# Shaping a minibinder against a plant ankyrin repeat protein

The target was an ankyrin repeat family protein from Amygdaloideae, or possibly one domain of it. Its site was a stretch of helices and loops with both hydrophobic and charged side chains.

Target sequence: MATDLEDEHIVEELVQLMSEEDLELKDNEGWTALALAAQRGNIKMVECMVRKSKKILSIPTEEENMTPILHASINEHWDVVDYLYSVTPLQDLMPEKGPYGATLLRNFIIGMKFGSLPSKI

Starting minibinder, 71 residues: MFFSIREILNILKRLLKERDDDGDDDDDEEKRPEKKQLIITLFKLLIDKIWRRRNGGDDDDDDDDDEEKKQ

The predicted pose of the binder on its target:
Amino acid sequence: MATDLEDEHIVEELVQLMSEEDLELKDNEGWTALALAAQRGNIKMVECMVRKSKKILSIPTEEENMTPILHASINEHWDVVDYLYSVTPLQDLMPEKGPYGATLLRNFIIGMKFGSLPSKI
Amino acid sequence: MFFSIREILNILKRLLKERDDDGDDDDDEEKRPEKKQLIITLFKLLIDKIWRRRNGGDDDDDDDDDEEKKQ
């Protein structure tokens, strides 16, 4: 079936219709759409939303207080982590966002460790 | 039964179009918190349905005769 290709176009079409403010919204559970896509490992959806808004990279989910790259890291979606790392300003990765920046780096090193990093080291 | 991927898409397109037709004099979130919540909820639902389709597929094990013959 060719529906999988249609699914990616559906998401791209919707993001084009949404405003940057729409992407910043949180649902009843405190999640943005980017955080869900990152947790699920939907790299195409993640890329589509990030091209629309960079601000959503640093919006954490309410209960977990975790940014989308951390959600991807904990769920071991390394392609999403690599992409989000490449587009996230370094200050958003640093400890001044509290312990989550340090936790992300630690998980990144532990999950990737020793020379197996898929990112452009 | 209701709210397939296409139905969710159509509902979202309609909600987004109606927001544009209402003009731009409002500060949106305070005037229409329910509509904004519906938009993000449906968008997340669509993301989740697409993800499930990729990982579960349409043929979620209905009665196939056996896996041995499919090797």
């Amino acid at each position: 079936m060719a529906t999988d290709l249609e699914d990616e176009h559906i998401v791209e079409e919707l993001v084009q219709l949404m405003s940057e403010e729409d992407l910043e919204l949180k649902d009843n559970e405190g999640w943005t759409a980017l955080a869900l896509a990152a947790q699920r490992g939907n790299i195409k959806m993640v890329e589509c939303m990030v091209r629309k808004s960079k601000k959503i990279l640093s919006i954490p989910t309410e209960e977990e207080n975790m940014t989308p790259i951390l959600h991807a890291s904990i769920n071991e979606h390394w392609d999403v982590v690599d992409y989000l790392y490449s587009v996230t300003p370094l200050q958003d990765l640093m400890p001044e966002k509290g312990p989550y920046g340090a936790t992300l780096l630690r998980n990144f090193i532990i999950g990737m460790k020793f020379g197996s990093l898929p990112s452009k080291i | 039964m209701f709210f397939s991927i296409r139905e969710i898409l159509n509902i979202l397109k309609r909600l987004l179009k109606e927001r544009d037709d209402d003009g731009d004099d409002d500060d949106d979130e305070e005037k229409r918190p329910e509509k904004k919540q519906l938009i993000i909820t449906l968008f997340k639902l669509l993301i989740d349905k697409i993800w499930r389709r990729r990982n579960g597929g349409d043929d979620d094990d209905d009665d196939d005769d056996d896996e041995e013959k499919k090797q």

Every structure and binding outcome described here came from computational prediction, not measurement. Residues belong to the binder unless identified as the target's.

## Variant 1

Arg19→Leu replaced a salt bridge partner of target Asp22, and Arg53→Lys altered a residue that grazed target Thr3 and Asp7. In the computational screen, the pair was predicted to weaken binding. No reliable bound structure emerged. Losing the salt bridge was a plausible cause, though the changes were not separated.

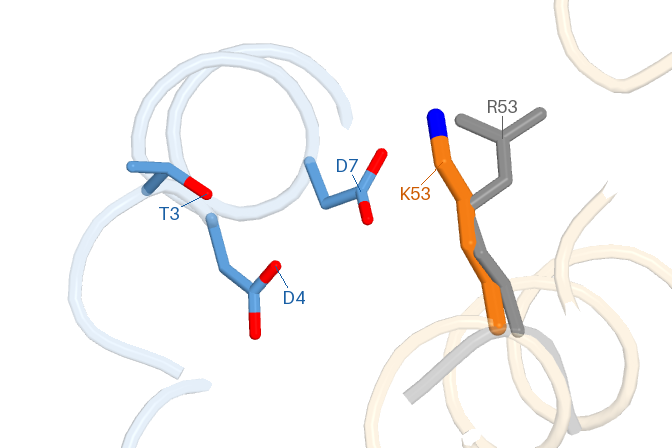
Arg53→Lys near target Thr3, Asp4 and Asp7, with the old side chain gray, the new one orange and target residues blue. Dashes in these pictures mark polar contacts in a single prediction; some don't hold up in repeat predictions, and the text doesn't count them.

## Variant 2

Phe43→Lys replaced a ring nestled among target Val11, Leu14, Val15, Met18, Ala33 and Met49. All told, this variant was expected to bind more weakly, and its placement was uncertain. Burying a charge among hydrophobic groups is costly, so lysine probably suited this pocket poorly.

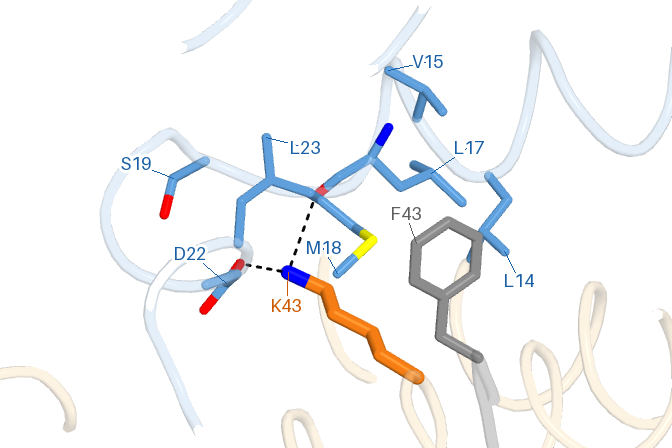
Phe43→Lys with target Leu14, Val15 and Met18.

## Variant 3

Leu12→Phe, Lys13→Gln, Arg19→Tyr and Lys44→Arg came together. Leu12 had rested on target Leu14, while the other three formed salt bridges with target Glu13, Asp22 and Asp27, respectively. When these changes entered the starting design, predicted binding weakened. The complex was poorly defined, perhaps because fewer positive charges faced the acidic surface.

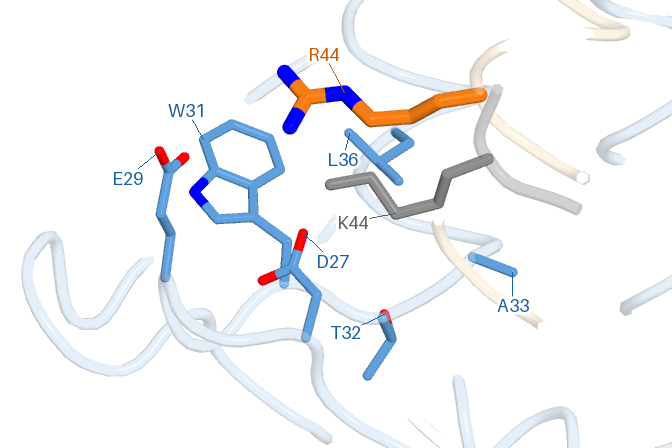
Lys44→Arg with target Asp27, Trp31 and Leu36.

## Variant 4

This variant combined Leu12→Thr, Gln37→His and Ile47→His. Leu12 had touched target Leu14, Gln37 had brushed the target's Lys26–Asn28 loop, and Ile47 had lain against target Ala33, Leu36 and Met45. The result was a predicted step back, with no dependable binding arrangement. Polar groups at positions 12 and 47 probably matched their hydrophobic surroundings badly.

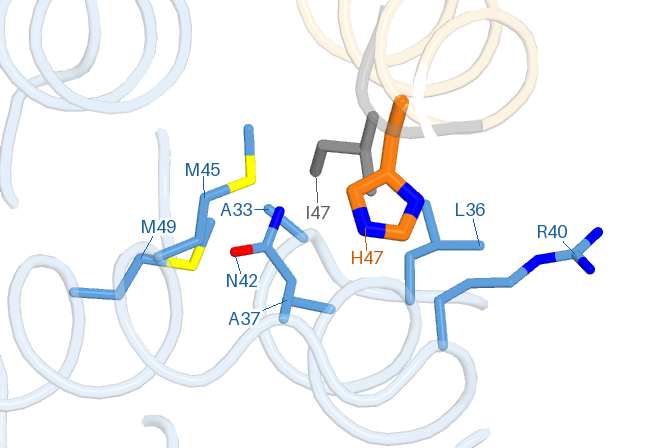
Ile47→His with target Ala33, Leu36 and Met45.

## Variant 5

Under evaluation here were Leu16→Trp, Glu29→Lys and Arg54→Tyr. Leu16 had contacted target Leu17 and Met18, Glu29 had no steady partner, and Arg54 had paired with target Glu8. The binder was modelled as looser and could not be placed reliably. Tryptophan's bulk or the lost charge pair may have contributed.

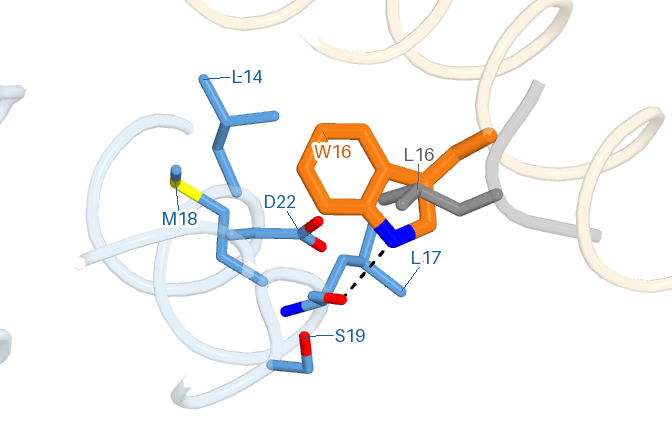
Leu16→Trp with target Leu14, Leu17 and Met18.

## Variant 6

Leu16→Thr and Phe43→Gln altered hydrophobic residues that both touched target Met18, while Gln37→Leu and Arg53→Asn altered marginal contacts. The screen predicted weaker binding and gave no trustworthy complex. As with lysine earlier, a polar residue at position 43 probably could not replace the ring's packing, although the other changes may have mattered too.

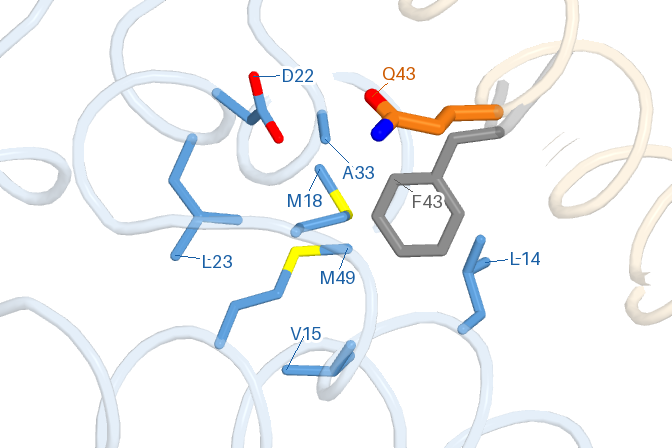
Phe43→Gln with target Leu14, Met18 and Met49.

## Variant 7

Leu46→Ile, Ile47→Trp, Trp51→Lys and Arg53→Asn all lay in the second helix. Leu46 had touched target Leu14, Ile47 the patch around target Leu36, and Arg53, faintly, target Asp7. Trp51 had leaned on target Arg40 and hydrogen-bonded to its backbone. Overall, the variant was expected to bind more weakly. Its position was unresolved, but crowding at 47 or repulsion between Lys51 and target Arg40 could explain the loss.

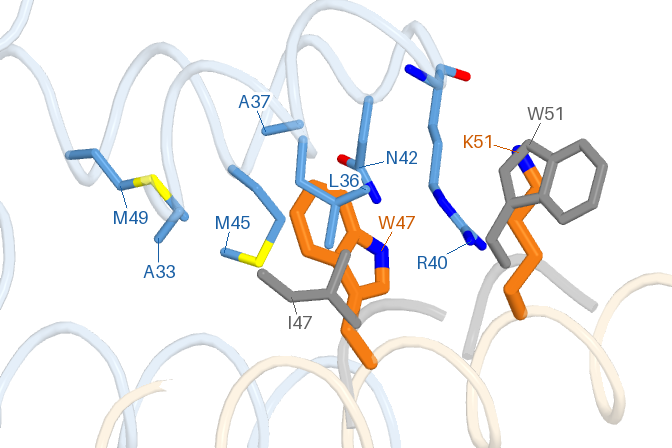
Ile47→Trp and Trp51→Lys with target Leu36, Arg40 and Met45.

## Variant 8

Ile5→Gly removed a first-helix side chain that only skimmed target Ile10. With this change introduced, computed binding weakened, and no clear docking remained. So light a contact hardly explained the result, though glycine may have loosened the helix locally.

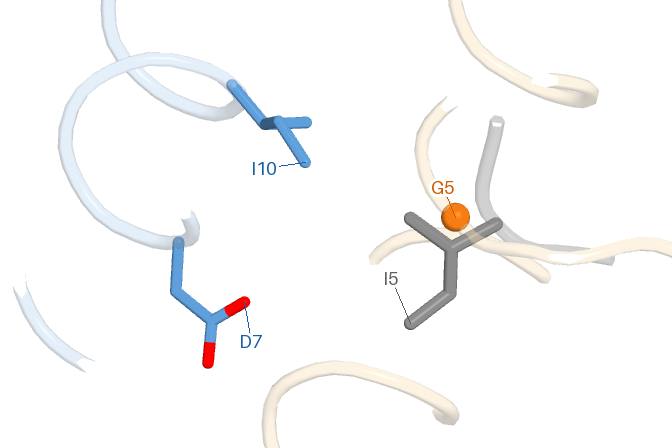
Ile5→Gly with target Asp7 and Ile10.

## Variant 9

Leu9→Gly, a turn further along, removed a side chain lying against target Ile10 and Leu14. This was a predicted improvement on the start and became the best design so far. Gly9 scarcely reached those residues, while Lys13 gained contact with target Leu14. The vacated space may have let the helix settle differently. Glycine's effect evidently depended on its position.

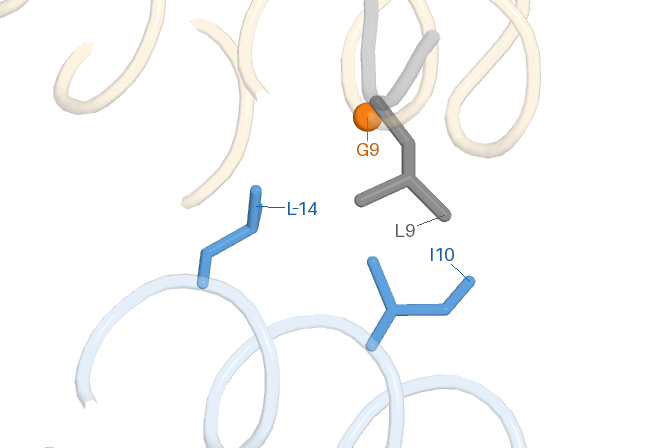
Leu9→Gly with target Ile10 and Leu14.

## Variant 10

Next came the charge reversals Lys13→Glu and Glu67→Arg. Lys13 had paired with target Glu13 and touched target Leu14 and Leu17, while Glu67, in a loop, had paired with target Arg40. The binder was modelled as about equally tight, and neither change was kept.

Both salt bridges vanished, but binder Glu13 still touched target Leu17, and Lys44 gained packing against target Trp31, Thr32 and Ala33. That gain may have offset the losses, or the bridges may have contributed little.

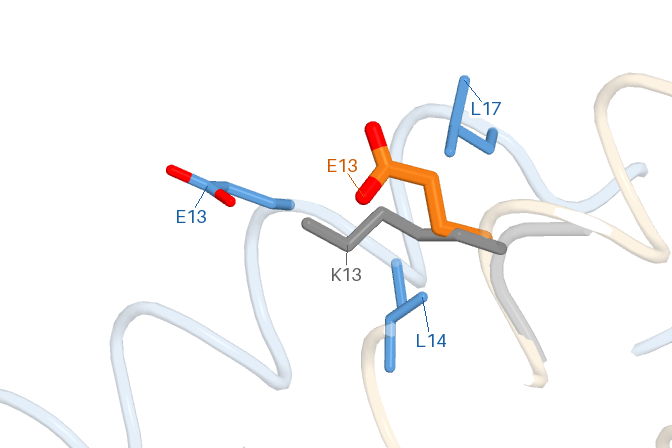
Binder Lys13→Glu with target Glu13, Leu14 and Leu17.

## Variant 11

Thr41→Asn changed a second-helix residue in light contact with target Asp27. The screen predicted essentially unchanged binding, so it was not adopted. Asn41 merely brushed target Asp27 and Asn28, apparently too loosely to matter.

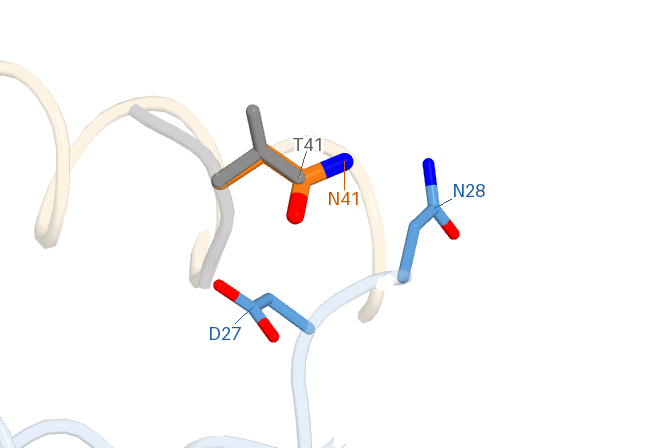
Thr41→Asn with target Asp27 and Asn28.

## Variant 12

Thr41→Asn returned with Lys44→Ala and Asp48→Asn. Lys44 had touched target Leu36 and formed salt bridges with target Asp27 and Glu29, while Asp48 had paired with target Arg40. All told, the variant was expected to bind more strongly, and all three changes were carried forward.

Asn41 now hydrogen-bonded to the backbone and side chain of target Asn28, Ala44 rested on target Asp27, and Asn48 hydrogen-bonded to target Arg40. Since Asn41 alone had not helped, the gain seemed to need at least one companion. Perhaps the smaller Ala44 let the target's loop approach.

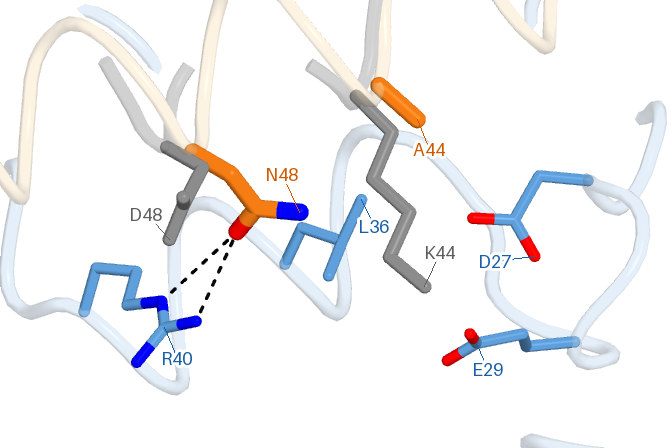
Lys44→Ala and Asp48→Asn with target Asp27, Glu29, Leu36 and Arg40.

## Variant 13

This variant combined Arg19→Tyr, Gln37→Phe, Ala44→Gln and Leu46→Lys. Arg19 had paired with target Asp22, Gln37 had hydrogen-bonded to the backbone of target Lys26, Ala44 had touched target Asp27, and Leu46 had skirted target Ile10, Val11 and Leu14. When these entered the best design so far, predicted binding weakened greatly. No credible complex formed, possibly because polar contacts were sacrificed while a charge arrived beside hydrophobic residues.

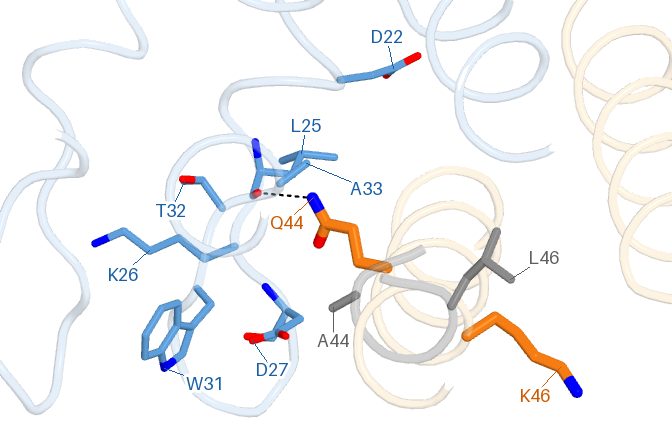
Ala44→Gln and Leu46→Lys with target Leu25, Asp27 and Trp31.

## Variant 14

Pro33→Ala changed a second-helix residue with no steady target contact, and Arg53→Lys changed one that by now paired with target Asp7. The outcome was a predicted advance, and both were kept. Lys53 preserved the salt bridge, binder Ala33 found no partner, and Arg54 lost a bridge to target Asp4. These contacts did not explain the gain, but replacing proline may have steadied the helix.

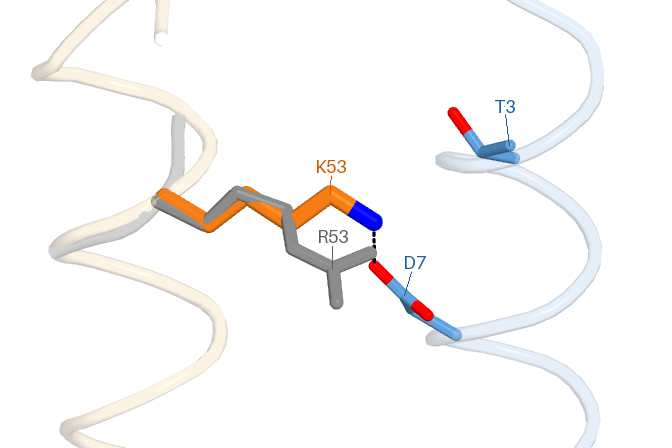
Arg53→Lys with target Thr3 and Asp7.

## Variant 15

Under test were Arg6→Gln, Gly9→Pro, Gln37→Arg and Ala44→Asn. Arg6 and Gly9 had grazed target Ile10, Gln37 had bonded to the backbone of target Lys26, and Ala44 had touched target Asp27. The binder was modelled as about as tight as before and was set aside.

Pro9 rested on target Ile10, and Asn44 hydrogen-bonded to target Asp27 and the backbone of target Trp31. Position 37 lost its hydrogen bond, however, so gains and losses may have cancelled.

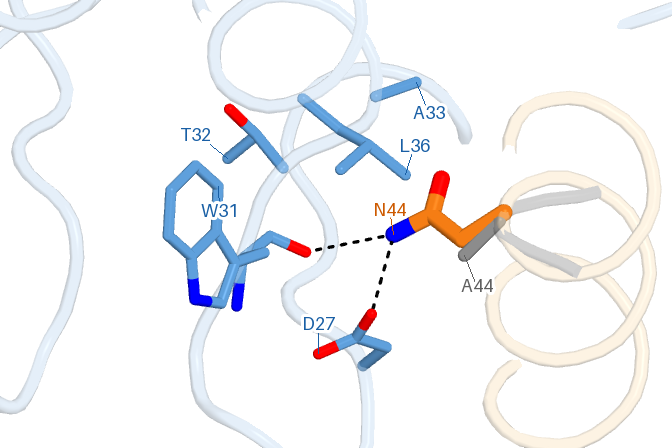
Ala44→Asn with target Asp27, Trp31 and Leu36.

## Variant 16

Leu12→Ile and Leu16→Phe altered residues covering target Leu14, Leu17 and Met18, while Arg19→Gln and Asn48→Arg replaced the partners of target Asp22 and Arg40. In the screen, this set was predicted to weaken binding.

The hydrophobic contacts persisted, but Gln19 had no steady partner. Arg48 reached target Asp27 and Glu29, yet sat close to target Arg40. That repulsion and the lost bridge at 19 may have outweighed the new salt bridges.

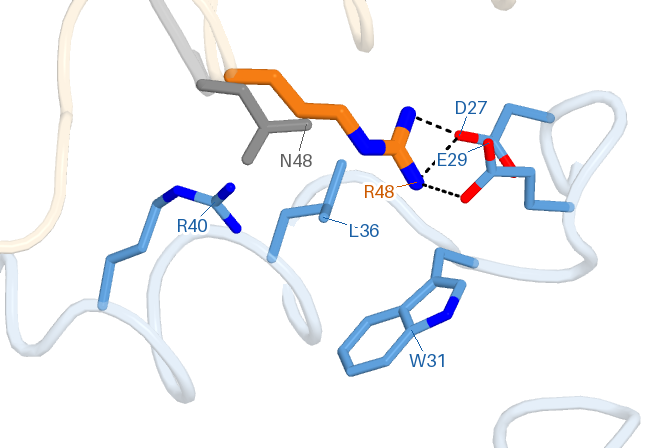
Asn48→Arg with target Asp27, Glu29 and Arg40.

## Variant 17

Ile40→Ala shortened a side chain resting on target Leu25. On balance, the variant was expected to bind much the same, and isoleucine stayed. Ala40 only grazed target Leu25, Lys26 and Asp27, suggesting that bulk here contributed little.

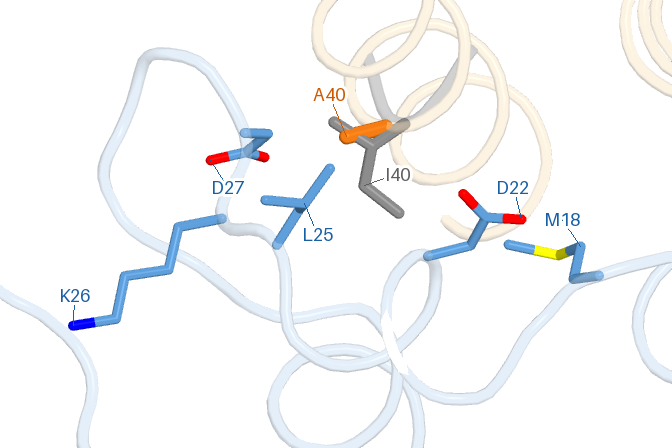
Ile40→Ala with target Leu25, Lys26 and Asp27.

## Variant 18

Arg19→Lys and Asp20→Lys in the first helix joined Asp22→Glu and Asp60→Ser in the binder's loops. Only Arg19 had held a steady contact, its salt bridge to target Asp22. With these introduced, predicted binding improved, and all four were kept.

Lys19 retained the bridge, and the other three remained without partners. Ile40 and Asn41 gained packing against target Lys26 and Asp27, while Arg54 lost its bridge to target Glu8. A less negative binder may have suited this acidic target, but no single change could be credited.

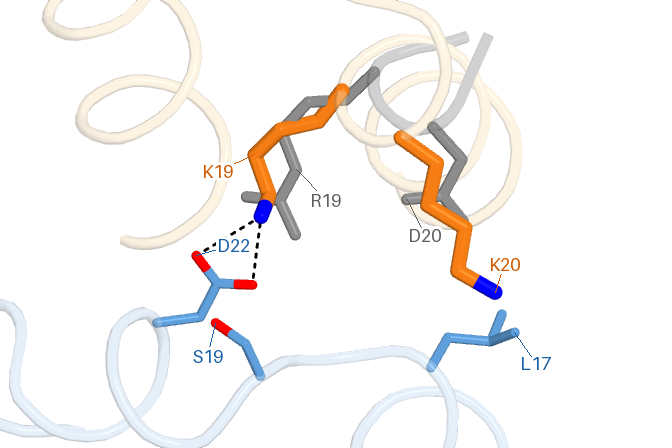
Arg19→Lys and Asp20→Lys with target Leu17, Ser19 and Asp22.

## The final design

Variant 18 was the best overall, with a confidently modelled interface and far better predicted binding than the start. It carried Leu9→Gly, Arg19→Lys, Asp20→Lys, Asp22→Glu, Pro33→Ala, Thr41→Asn, Lys44→Ala, Asp48→Asn, Arg53→Lys and Asp60→Ser.

Final sequence: MFFSIREIGNILKRLLKEKKDEGDDDDDEEKRAEKKQLIINLFALLINKIWRKRNGGDDSDDDDDDEEKKQ

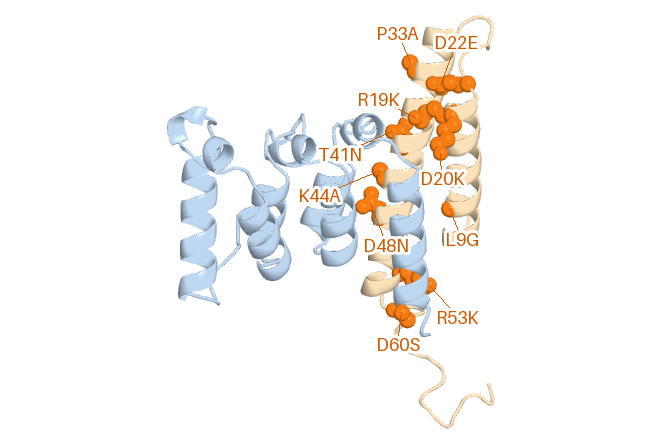
The final complex, with the target pale blue, the binder pale orange and side chains that differ from the start as orange spheres.

## What this target wants from a binder

The predictions favored a hydrophobic center: Phe43 in the pocket around target Val15 and Met18, Leu12 and Leu16 along target Leu14 and Leu17, and Ile47 and Ile50 against target Met45. Of these, only Phe43 was tested alone.

Around that center, they favored positive residues at 19 and 53 facing target Asp22 and Asp7, and hydrogen-bonding side chains at 37 and 41 facing the target's Lys26–Asn28 loop. Asn41 was favored in combination with a small Ala44 and a neutral Asn48, which met target Arg40 alongside Trp51. Glycine was preferred to leucine at 9, and position 40 tolerated alanine.

The predictions argued against lysine at 43 and glycine at 5. Less directly, combined changes warned against polar or oversized residues in the hydrophobic center, losing the positive charge at 19, and placing positive side chains at 48 or 51 beside target Arg40.